# Holding an Acidic Helix: A Small Binder Meets Chorismate Mutase

## The site and the starting design

Let's begin with the chemical problem. Our target is a bacterial chorismate mutase, an enzyme on the route to phenylalanine and tyrosine. The patch of interest is mostly helical, and it is mixed. Glu23 and Glu31 bring negative charge, Gln24 and Asn67 offer polar groups, and Ala19, Ala20, Val27, Ile58 and Leu66 supply small greasy surfaces between them. A binder has to answer the charge without wasting the grease.

Target sequence: MGWGIRGIRGATTVEENSAAAIEQAVVELLEELSRRNRLNCADIGCVIFTATADLDAIFPSQAARLNLPGWEQVALLDLTQMAVPGSLPRCVRVLLQVNTDLPQQAIHHVYLRGAQHLRPDRLPVSN

The binder is a minibinder of 64 residues.

Starting binder sequence: GFIRDKKEKNRVIKILKEKGYIDPDDKDIKPKDVFVRLEGGIARIRLYSKKYPNKEIKIEEKDL

The two are predicted to dock like this:
């Protein structure tokens, strides 16, 4: 039951394609992920953001570095989300790989704003 | 928290002009260019406008 690697998923939507709106939505999401999972940024192995193509005003990783202490040292990557017809627009998704002693069932995945559609009907729900 | 409301962001812009943080005659800055985070009695303001493409301003929340 020692420390191991866990994946943590999150997603949110952004009101408009502006740097300020993206920054606010990303910080809101990351703070909730950090609070719900009691994250220490020193234990984060990497973080992958995706953004739908309609969001291009700022990198989600820049929003993280500008607002979250210690995240300037975290390995971050920004990707374009695959364009699947009918999928959620103006959406930022995140995948964190963390070193933790939490069991998989104790991990809290977080879906905010319009991204709540990605939650329990399609994704595992924390028990 | 955050200031998200356009009217409140316009008020922030006005205060920043009055206090001399930005050009009082700048007509290009809009609410969409303004990020405001309120934390611990401090307002952290970041501007993404043409004239101020990455300007950070910290002021006490009571002065906002």
């Amino acid at each position: 039951m020692g420390w191991g690697i866990r994946g943590i998923r999150g997603a949110t939507t952004v009101e408009e394609n502006s740097a300020a709106a993206i920054e606010q939505a990303v910080v809101e999401l990351l703070e909730e992920l950090s609070r719900r999972n009691r994250l220490n940024c020193a234990d984060i192995g990497c973080v992958i953001f995706t953004a739908t193509a309609d969001l291009d005003a700022i990198f989600p990783s820049q929003a993280a570095r500008l607002n979250l202490p210690g995240w300037e040292q975290v390995a971050l990557l920004d990707l374009t989300q695959m364009a699947v017809p009918g999928s959620l627009p103006r959406c930022v998704r995140v995948l964190l790989q963390v070193n933790t002693d939490l069991p998989q069932q104790a991990i809290h995945h977080v879906y905010l704003r319009g991204a709540q559609h990605l939650r329990p009907d399609r994704l595992p729900v924390s028990n | 928290g955050f200031i998200r409301d356009k009217k409140e962001k316009n008020r922030v812009i006005k205060i920043l002009k009055e206090k001399g943080y930005i050009d009082p005659d700048d007509k290009d800055i809009k609410p969409k260019d303004v990020f405001v985070r309120l934390e611990g009695g401090i307002a952290r303001i970041r501007l993404y406008s043409k004239k101020y493409p990455n300007k950070e301003i910290k002021i006490e929340e009571k002065d906002l």

In the starting design, binder Phe2 leans on Gln24, Val27 and Glu28, and binder Phe35 covers Ala20, Glu23, Gln24 and Asn67. Binder Arg37 forms a salt bridge with Glu31, binder Arg46 forms one with Glu23, and binder Tyr48 sits over Ala19, Ala20, Glu23 and Ile58.

One caution before we go on: the structures here are computed, and the binding effects, plausible as they may be, are predictions and not measurements.

## The first loop and strand 1

The first variant carries two edits, R4N and F35S. Arg4, in the binder's first loop, rests against target Gln24 but sits near target Arg113, a like charge. Phe35, on strand 1, is the broad aromatic contact we just met. So one edit removes a charge and the other removes a ring.

Modeling suggests that, upon R4N and F35S together, the binder gains affinity for the target. This variant becomes the baseline. Asn4 now hydrogen-bonds to Gln24, and Ser35 hydrogen-bonds to Glu23. Nearby, binder Arg44 picks up a salt bridge with Glu23 and a hydrogen bond to Asn67, while Arg46 gives up its own salt bridge with Glu23. A likely reason is that small polar side chains suit this polar stretch of the helix, though we can't divide the credit between the two edits.

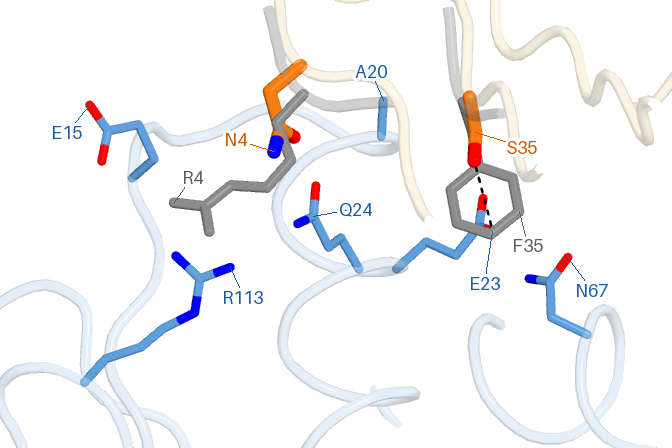
Close-up of R4N and F35S, with the old side chains in gray, the new ones in orange, and target residues including Glu23, Gln24 and Arg113 in blue. Dashes in these pictures mark polar contacts in a single prediction; some don't hold up in repeat predictions, and the text doesn't count them.

## Strand 2 and its neighbor Tyr48

Now to strand 2, and R46L. In the baseline, Arg46 lies along target Leu66 and Asn67, hydrogen-bonding to the Leu66 backbone and to Asn67. Leucine trades that charged, polar reach for a compact greasy side chain.

In the R46L variant, the binder's predicted hold on the target is far weaker, and the baseline stays. Leu46 makes only slight contact with Glu23, Leu66 and Asn67. Arg44 also loses its salt bridge with Glu23. Probably leucine is too short to rest firmly on Leu66, and it has nothing polar to offer in place of the lost hydrogen bonds.

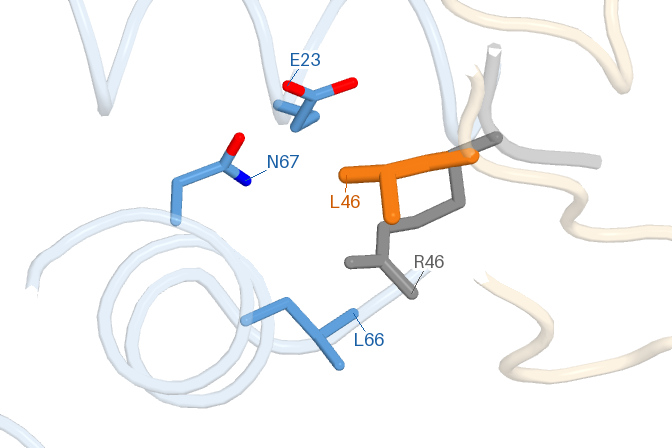
Close-up of R46L beside target residues Glu23, Leu66 and Asn67.

The next variant pairs R44Q with Y48W. Arg44 holds the salt bridge with Glu23 and a hydrogen bond to Asn67. Tyr48 covers Ala19, Ala20, Glu23 and Ile58, and hydrogen-bonds to Glu23 and Asn67. One edit removes a charge; the other enlarges a ring.

R44Q and Y48W, when placed in the baseline, shift predicted binding unfavorably, and by a large margin. The baseline is unchanged. Trp48 actually spreads further, reaching Gln62 and Leu66, and it keeps the bond to Glu23 but not the one to Asn67. Gln44 only grazes Leu66 and Asn67. Glutamine is neutral, so it can't replace arginine's salt bridge, which may be part of the cost. The pair doesn't tell us how much belongs to the tryptophan.

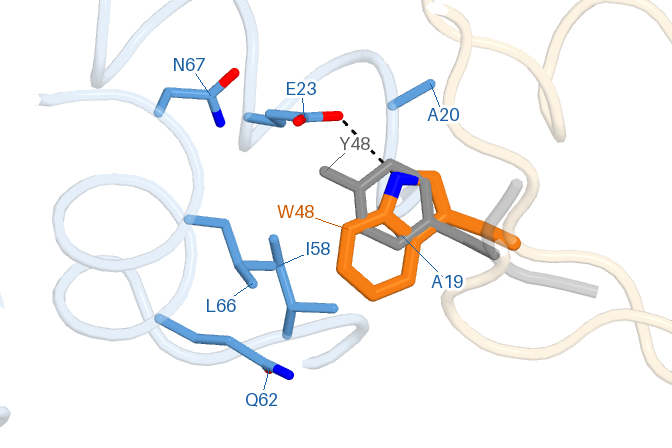
Close-up of Y48W beside target residues Ala19, Ala20, Glu23, Ile58, Gln62, Leu66 and Asn67.

## Across strands 1 and 2, facing Glu23

Here R44Q returns, this time with S35E. Ser35 is hydrogen-bonded to target Glu23, and Arg44 is salt-bridged to that same residue. Both edits therefore change what Glu23 sees.

Judged against the baseline, S35E with R44Q confers much diminished binding, as predicted, and is not carried forward. The model doesn't settle on a trustworthy placement for this variant, so there are no new contacts to interpret. Charge alone offers a reasonable inference: a glutamate arrives near a glutamate just as a positive charge leaves.

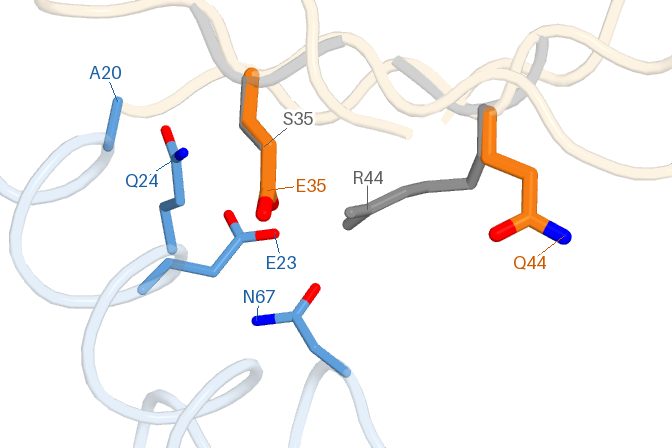
Close-up of S35E and R44Q, laid onto the earlier design's pose, beside target residues Ala20, Glu23, Gln24 and Asn67.

## The N-terminal half: loop, helix and strand 1

The next variant combines N4S and R37Y. Asn4 hydrogen-bonds to target Gln24, and Arg37 makes the salt bridge with target Glu31. Serine is a smaller polar group; tyrosine is aromatic and neutral, but can still hydrogen-bond.

Checked in silico, N4S with R37Y looks like a serious binder downgrade, and the baseline holds. Ser4 keeps the bond to Gln24, and Tyr37 does find a hydrogen bond to Glu31. What is missing is the positive charge opposite Glu31, and that is the likeliest loss we can point to. Elsewhere, Lys32 leaves Ser18 and Arg46 lets go of Asn67.

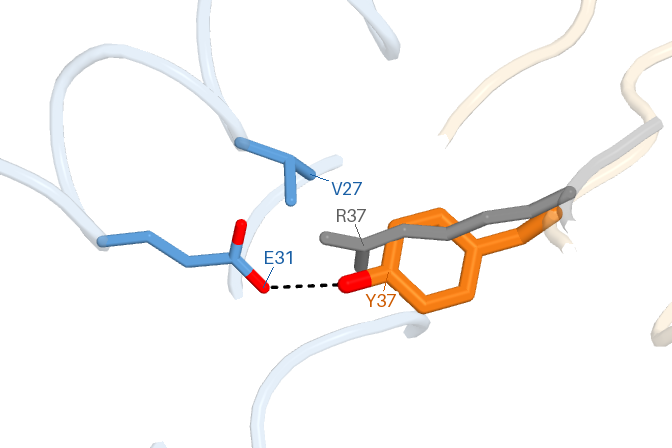
Close-up of R37Y beside target residues Val27 and Glu31.

Now two leucines arrive at once, N4L and Y48L. Asn4 is bonded to Gln24, and Tyr48 has its broad seat on Ala19, Ala20, Glu23 and Ile58, with hydrogen bonds to Glu23 and Asn67. Both edits swap a polar group for a purely greasy one.

Modeling suggests that, upon N4L and Y48L, the binder loses a great deal of affinity for the target. The baseline remains. Again there is no dependable pose, so the new contacts can't be read. Leucine can't make the hydrogen bonds that either original side chain makes, which is a fair suspicion but doesn't separate the two edits.

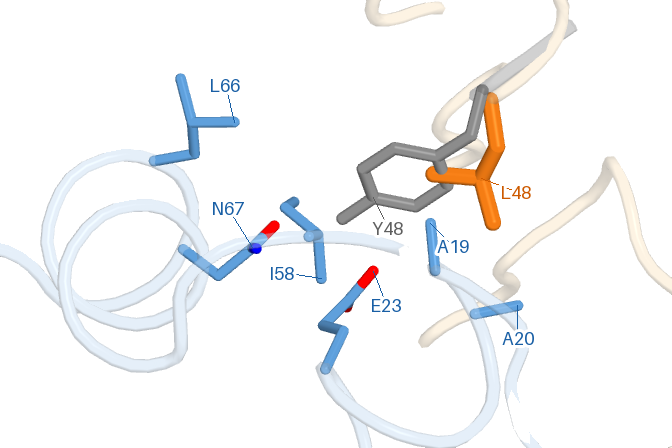
Close-up of Y48L, laid onto the earlier design's pose, beside target residues including Ala19, Ala20, Glu23 and Ile58.

On to helix 1, with K9I. Lys9 is at the margin, with only a faint contact to target Ala20. Isoleucine removes a positive charge and adds a branched greasy side chain.

In the K9I variant, the binder's predicted hold on the target is much weaker, so the edit is dropped. Ile9 has no lasting contact with the target. Phe2 gains contact with Glu23 and Arg37 with the Asn67 backbone, while Lys32 loses Ser18 and Arg46 loses Asn67. These modest shifts don't explain so large an effect, and it is better to leave it unexplained.

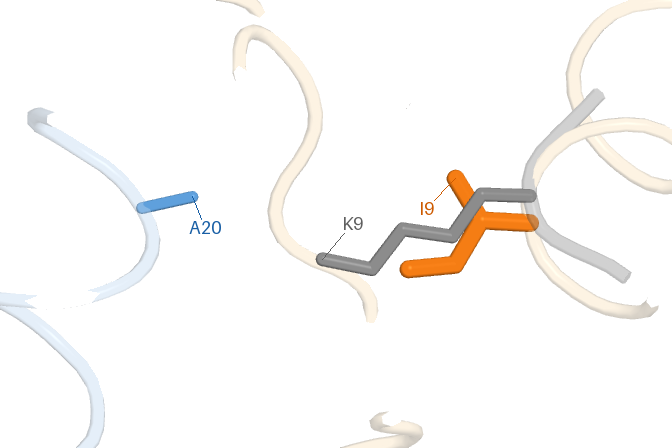
Close-up of K9I beside target residue Ala20.

Next comes F2Y, in the first loop. Phe2 leans on Gln24 and Val27. Tyrosine keeps the ring and adds a hydroxyl.

F2Y, when placed in the baseline, favorably shifts predicted binding to the target, and it becomes part of the new baseline. Tyr2 hydrogen-bonds to Glu23 and rests against Glu23 and Gln24, giving up Val27. Asn4 loses its bond to Gln24 along the way. The likely gain is the hydroxyl, which gives the ring a polar partner on an acidic helix.

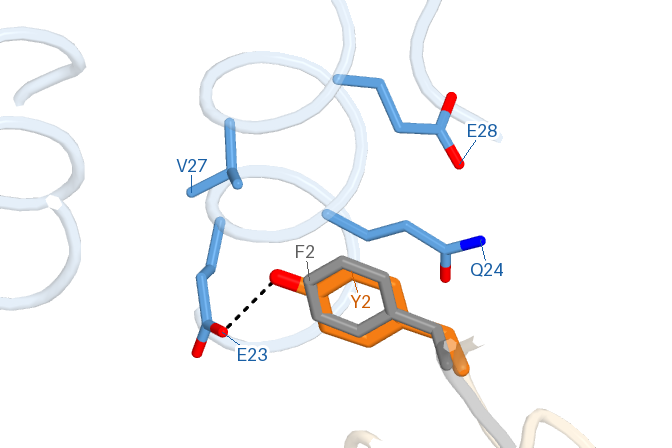
Close-up of F2Y beside target residues Glu23, Gln24, Val27 and Glu28.

## Around Ala20 and Glu23

Y48W appears again, now with K32R. Lys32 lies loosely near Glu16, Ser18, Ala19 and Ala20. Tyr48 keeps its familiar seat, with hydrogen bonds to Glu23 and Asn67. Arginine preserves the charge at 32, while tryptophan enlarges the ring at 48.

Judged against the baseline, K32R with Y48W confers strongly diminished binding, by prediction, and the baseline stands. Arg32 hydrogen-bonds to the Asn17 backbone and touches Ser18. Trp48 once more extends to Gln62 and Leu66 and once more loses the Asn67 bond. Perhaps the extra aromatic surface doesn't repay that lost polar contact, but the edits came together, so this stays a suspicion.

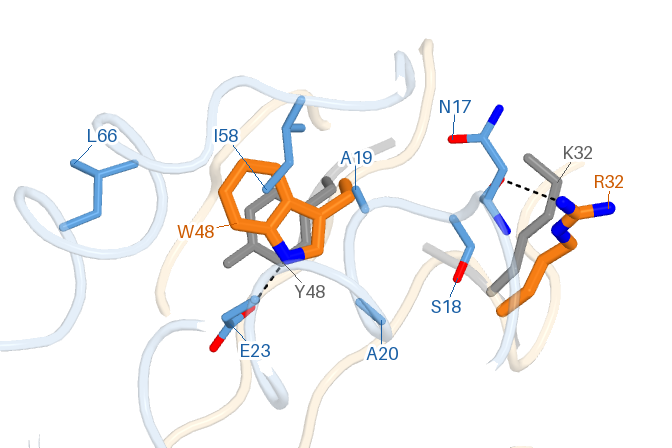
Close-up of K32R and Y48W beside target residues including Asn17, Ser18, Ala20, Glu23 and Leu66.

The next variant joins Y2T and R46M. Tyr2 is bonded to Glu23 and lies against it and Gln24. Arg46 hydrogen-bonds to the Leu66 backbone and to Asn67. Threonine keeps a hydroxyl but no ring; methionine is long, flexible and uncharged.

Checked in silico, Y2T with R46M looks like a binder downgrade, and the baseline is kept. Thr2 touches only Gln24, and Met46 rests on Leu66 alone. Ser35 now reaches Ala20 and Gln24, and Arg44 bonds to the Leu66 backbone. Losing the aromatic ring and the bond to Glu23 at position 2 is a plausible cause, but this variant alone can't say which edit matters.

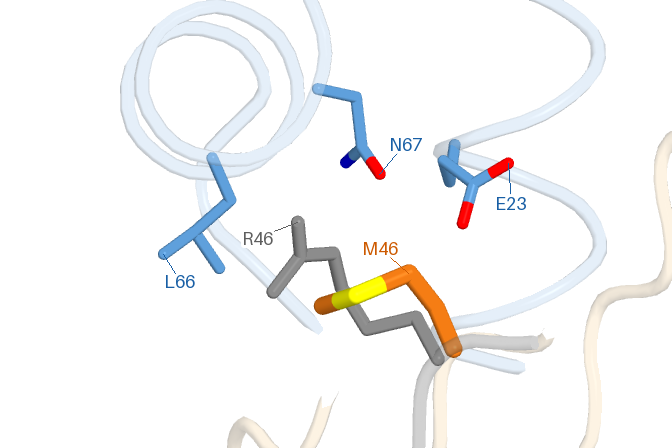
Close-up of R46M beside target residues Glu23, Leu66 and Asn67.

Then a very small edit, S35T. Ser35 hydrogen-bonds to Glu23, and threonine adds one methyl group while keeping the hydroxyl.

Modeling suggests that, upon S35T, the binder roughly retains its affinity for the target. The baseline stays as it was. Thr35 keeps the bond to Glu23 and gains contact with Ala20, while Tyr48 loses its own contact with Ala20. The small gain and small loss may simply offset each other.

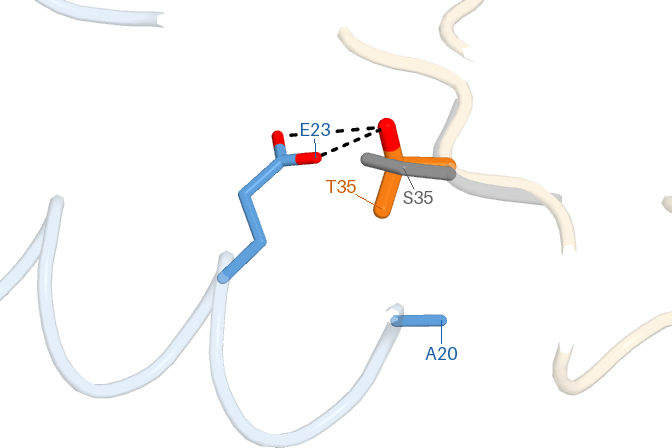
Close-up of S35T beside target residues Ala20 and Glu23.

## From the first loop across to Leu66

Back to position 2, with Y2P. Tyr2 still has its hydrogen bond to Glu23 and its contact with Gln24. Proline is compact and rigid, with neither aromatic ring nor hydroxyl.

In the Y2P variant, the binder's predicted hold on the target is far weaker, and the edit goes no further. Pro2 has only slight contact with Gln24, although Ser35 gains a hydrogen bond there. The simplest inference is that proline can supply neither the aromatic surface nor the polar contact that tyrosine provides.

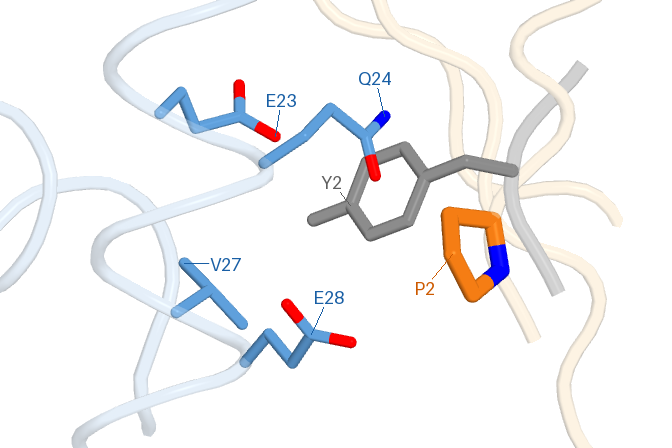
Close-up of Y2P beside target residues Glu23, Gln24, Val27 and Glu28.

The next variant has S35H and N54Q. Ser35 is bonded to Glu23, and Asn54, on strand 3, rests against target Leu66. Both replacements are larger and still polar.

S35H with N54Q, when placed in the baseline, shifts predicted binding unfavorably and strongly, so the baseline remains. With no reliable pose to examine, we can't describe new contacts. Extra bulk at two contact points may be hard to fit, but neither edit can be singled out.

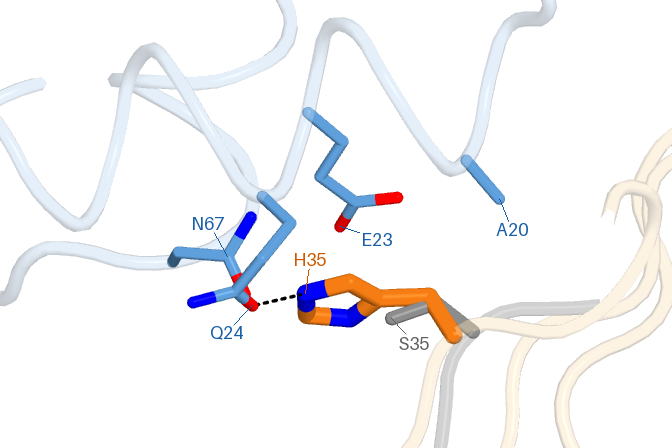
Close-up of S35H beside target residues Ala20, Glu23, Gln24 and Asn67.

R46M now stands alone, with Tyr2 in place. Arg46 has its hydrogen bonds to the Leu66 backbone and Asn67, and methionine gives up both.

Judged against the baseline, R46M confers improved binding in the predictions, and it is carried forward. Met46 settles on Leu66, and Arg44 takes over the hydrogen bond to the Leu66 backbone while resting against Asn67. Methionine's greasy length probably suits Leu66, where leucine made only slight contact. This also casts the earlier pair in a new light: if R46M helps by itself, Y2T is the likely liability there.

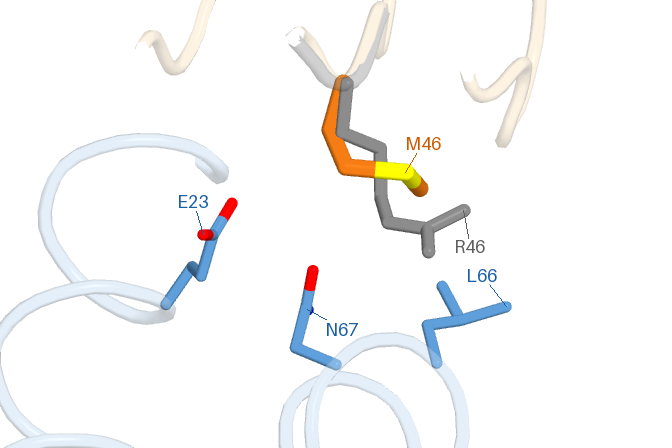
Close-up of R46M beside target residues Glu23, Leu66 and Asn67.

Position 37 gets its own test with R37N. Arg37 forms the salt bridge with Glu31; asparagine is shorter and neutral.

Checked in silico, R37N looks like a binder downgrade, and the baseline is unchanged. Asn37 keeps no steady contact with the target. The lost charge pairing with Glu31 is the natural explanation, and it agrees with what we saw for tyrosine.

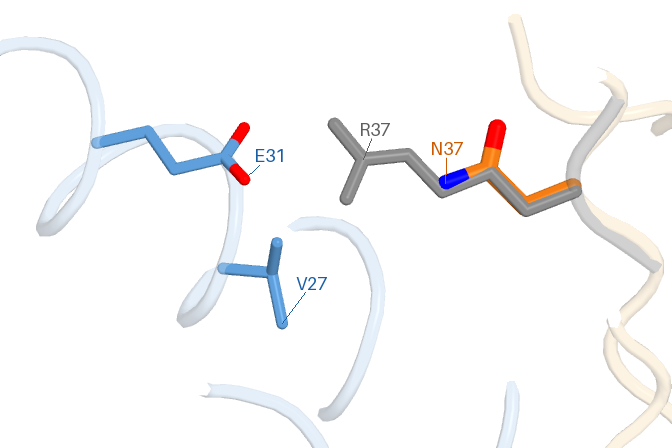
Close-up of R37N beside target residues Val27 and Glu31.

One more variant joins Y2F and R44T. Tyr2 is bonded to Glu23, and Arg44 holds the Leu66 backbone and Asn67. Phenylalanine drops a hydroxyl; threonine drops both length and charge.

Modeling suggests that, upon Y2F and R44T, the binder loses much of its affinity for the target, and the baseline holds. Phe2 returns to Gln24 and Val27, Thr44 finds no lasting contact, and Asn54 gains a hydrogen bond to Gln62. Threonine is probably too short to do arginine's work, though the loss of the tyrosine hydroxyl may contribute too.

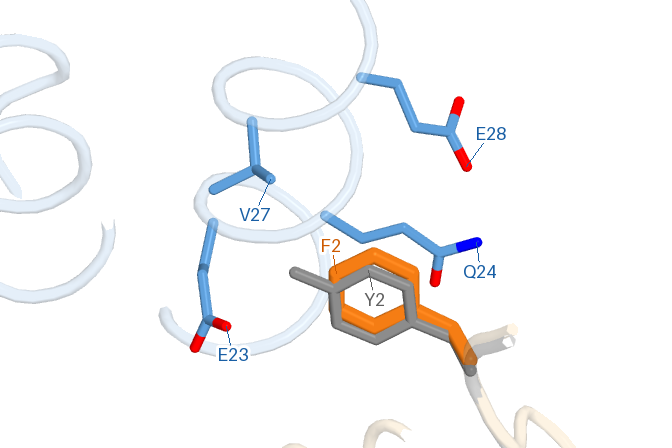
Close-up of Y2F beside target residues Glu23, Gln24, Val27 and Glu28.

## The complete interface

The best design overall is therefore the R46M variant, which carries F2Y, R4N, F35S and R46M relative to the start. It is predicted to bind far better than the starting design.

Final binder sequence: GYINDKKEKNRVIKILKEKGYIDPDDKDIKPKDVSVRLEGGIARIMLYSKKYPNKEIKIEEKDL

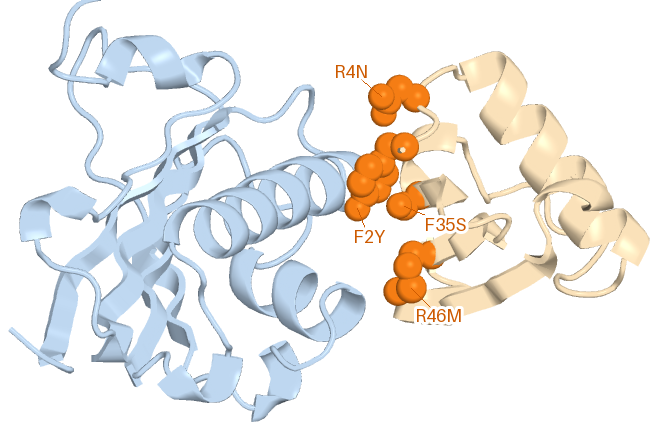
The whole final complex, with the target in pale blue, the binder in pale orange, and the side chains that differ from the start as orange spheres.

## What this target wants from a binder

The predictions favor a binder that meets the acidic helix with well-placed polar and positive groups, and saves its grease for Leu66. At position 2, they favor tyrosine: an aromatic ring with a hydroxyl for Glu23. Phenylalanine is weaker, proline much weaker, and threonine probably weaker. At 35, a small hydroxyl side chain does the job, with serine and threonine about equal; glutamate and histidine appear only in poor pairs.

Position 37 wants arginine's positive charge opposite Glu31. Position 44 also seems to want arginine, for Asn67 and the Leu66 backbone, though its replacements were never tested alone. Position 46 favors methionine over arginine once Tyr2 is present, while leucine did badly in the earlier Phe2 background. At 48, tyrosine looks best kept, since tryptophan and leucine both sit in much weaker variants, always with a partner edit.

Keep Lys9 as well, even though its contacts don't tell us why. The broader lesson is to avoid trading a charge or hydrogen bond for bulk by default: here, more contact surface does not reliably mean stronger predicted binding.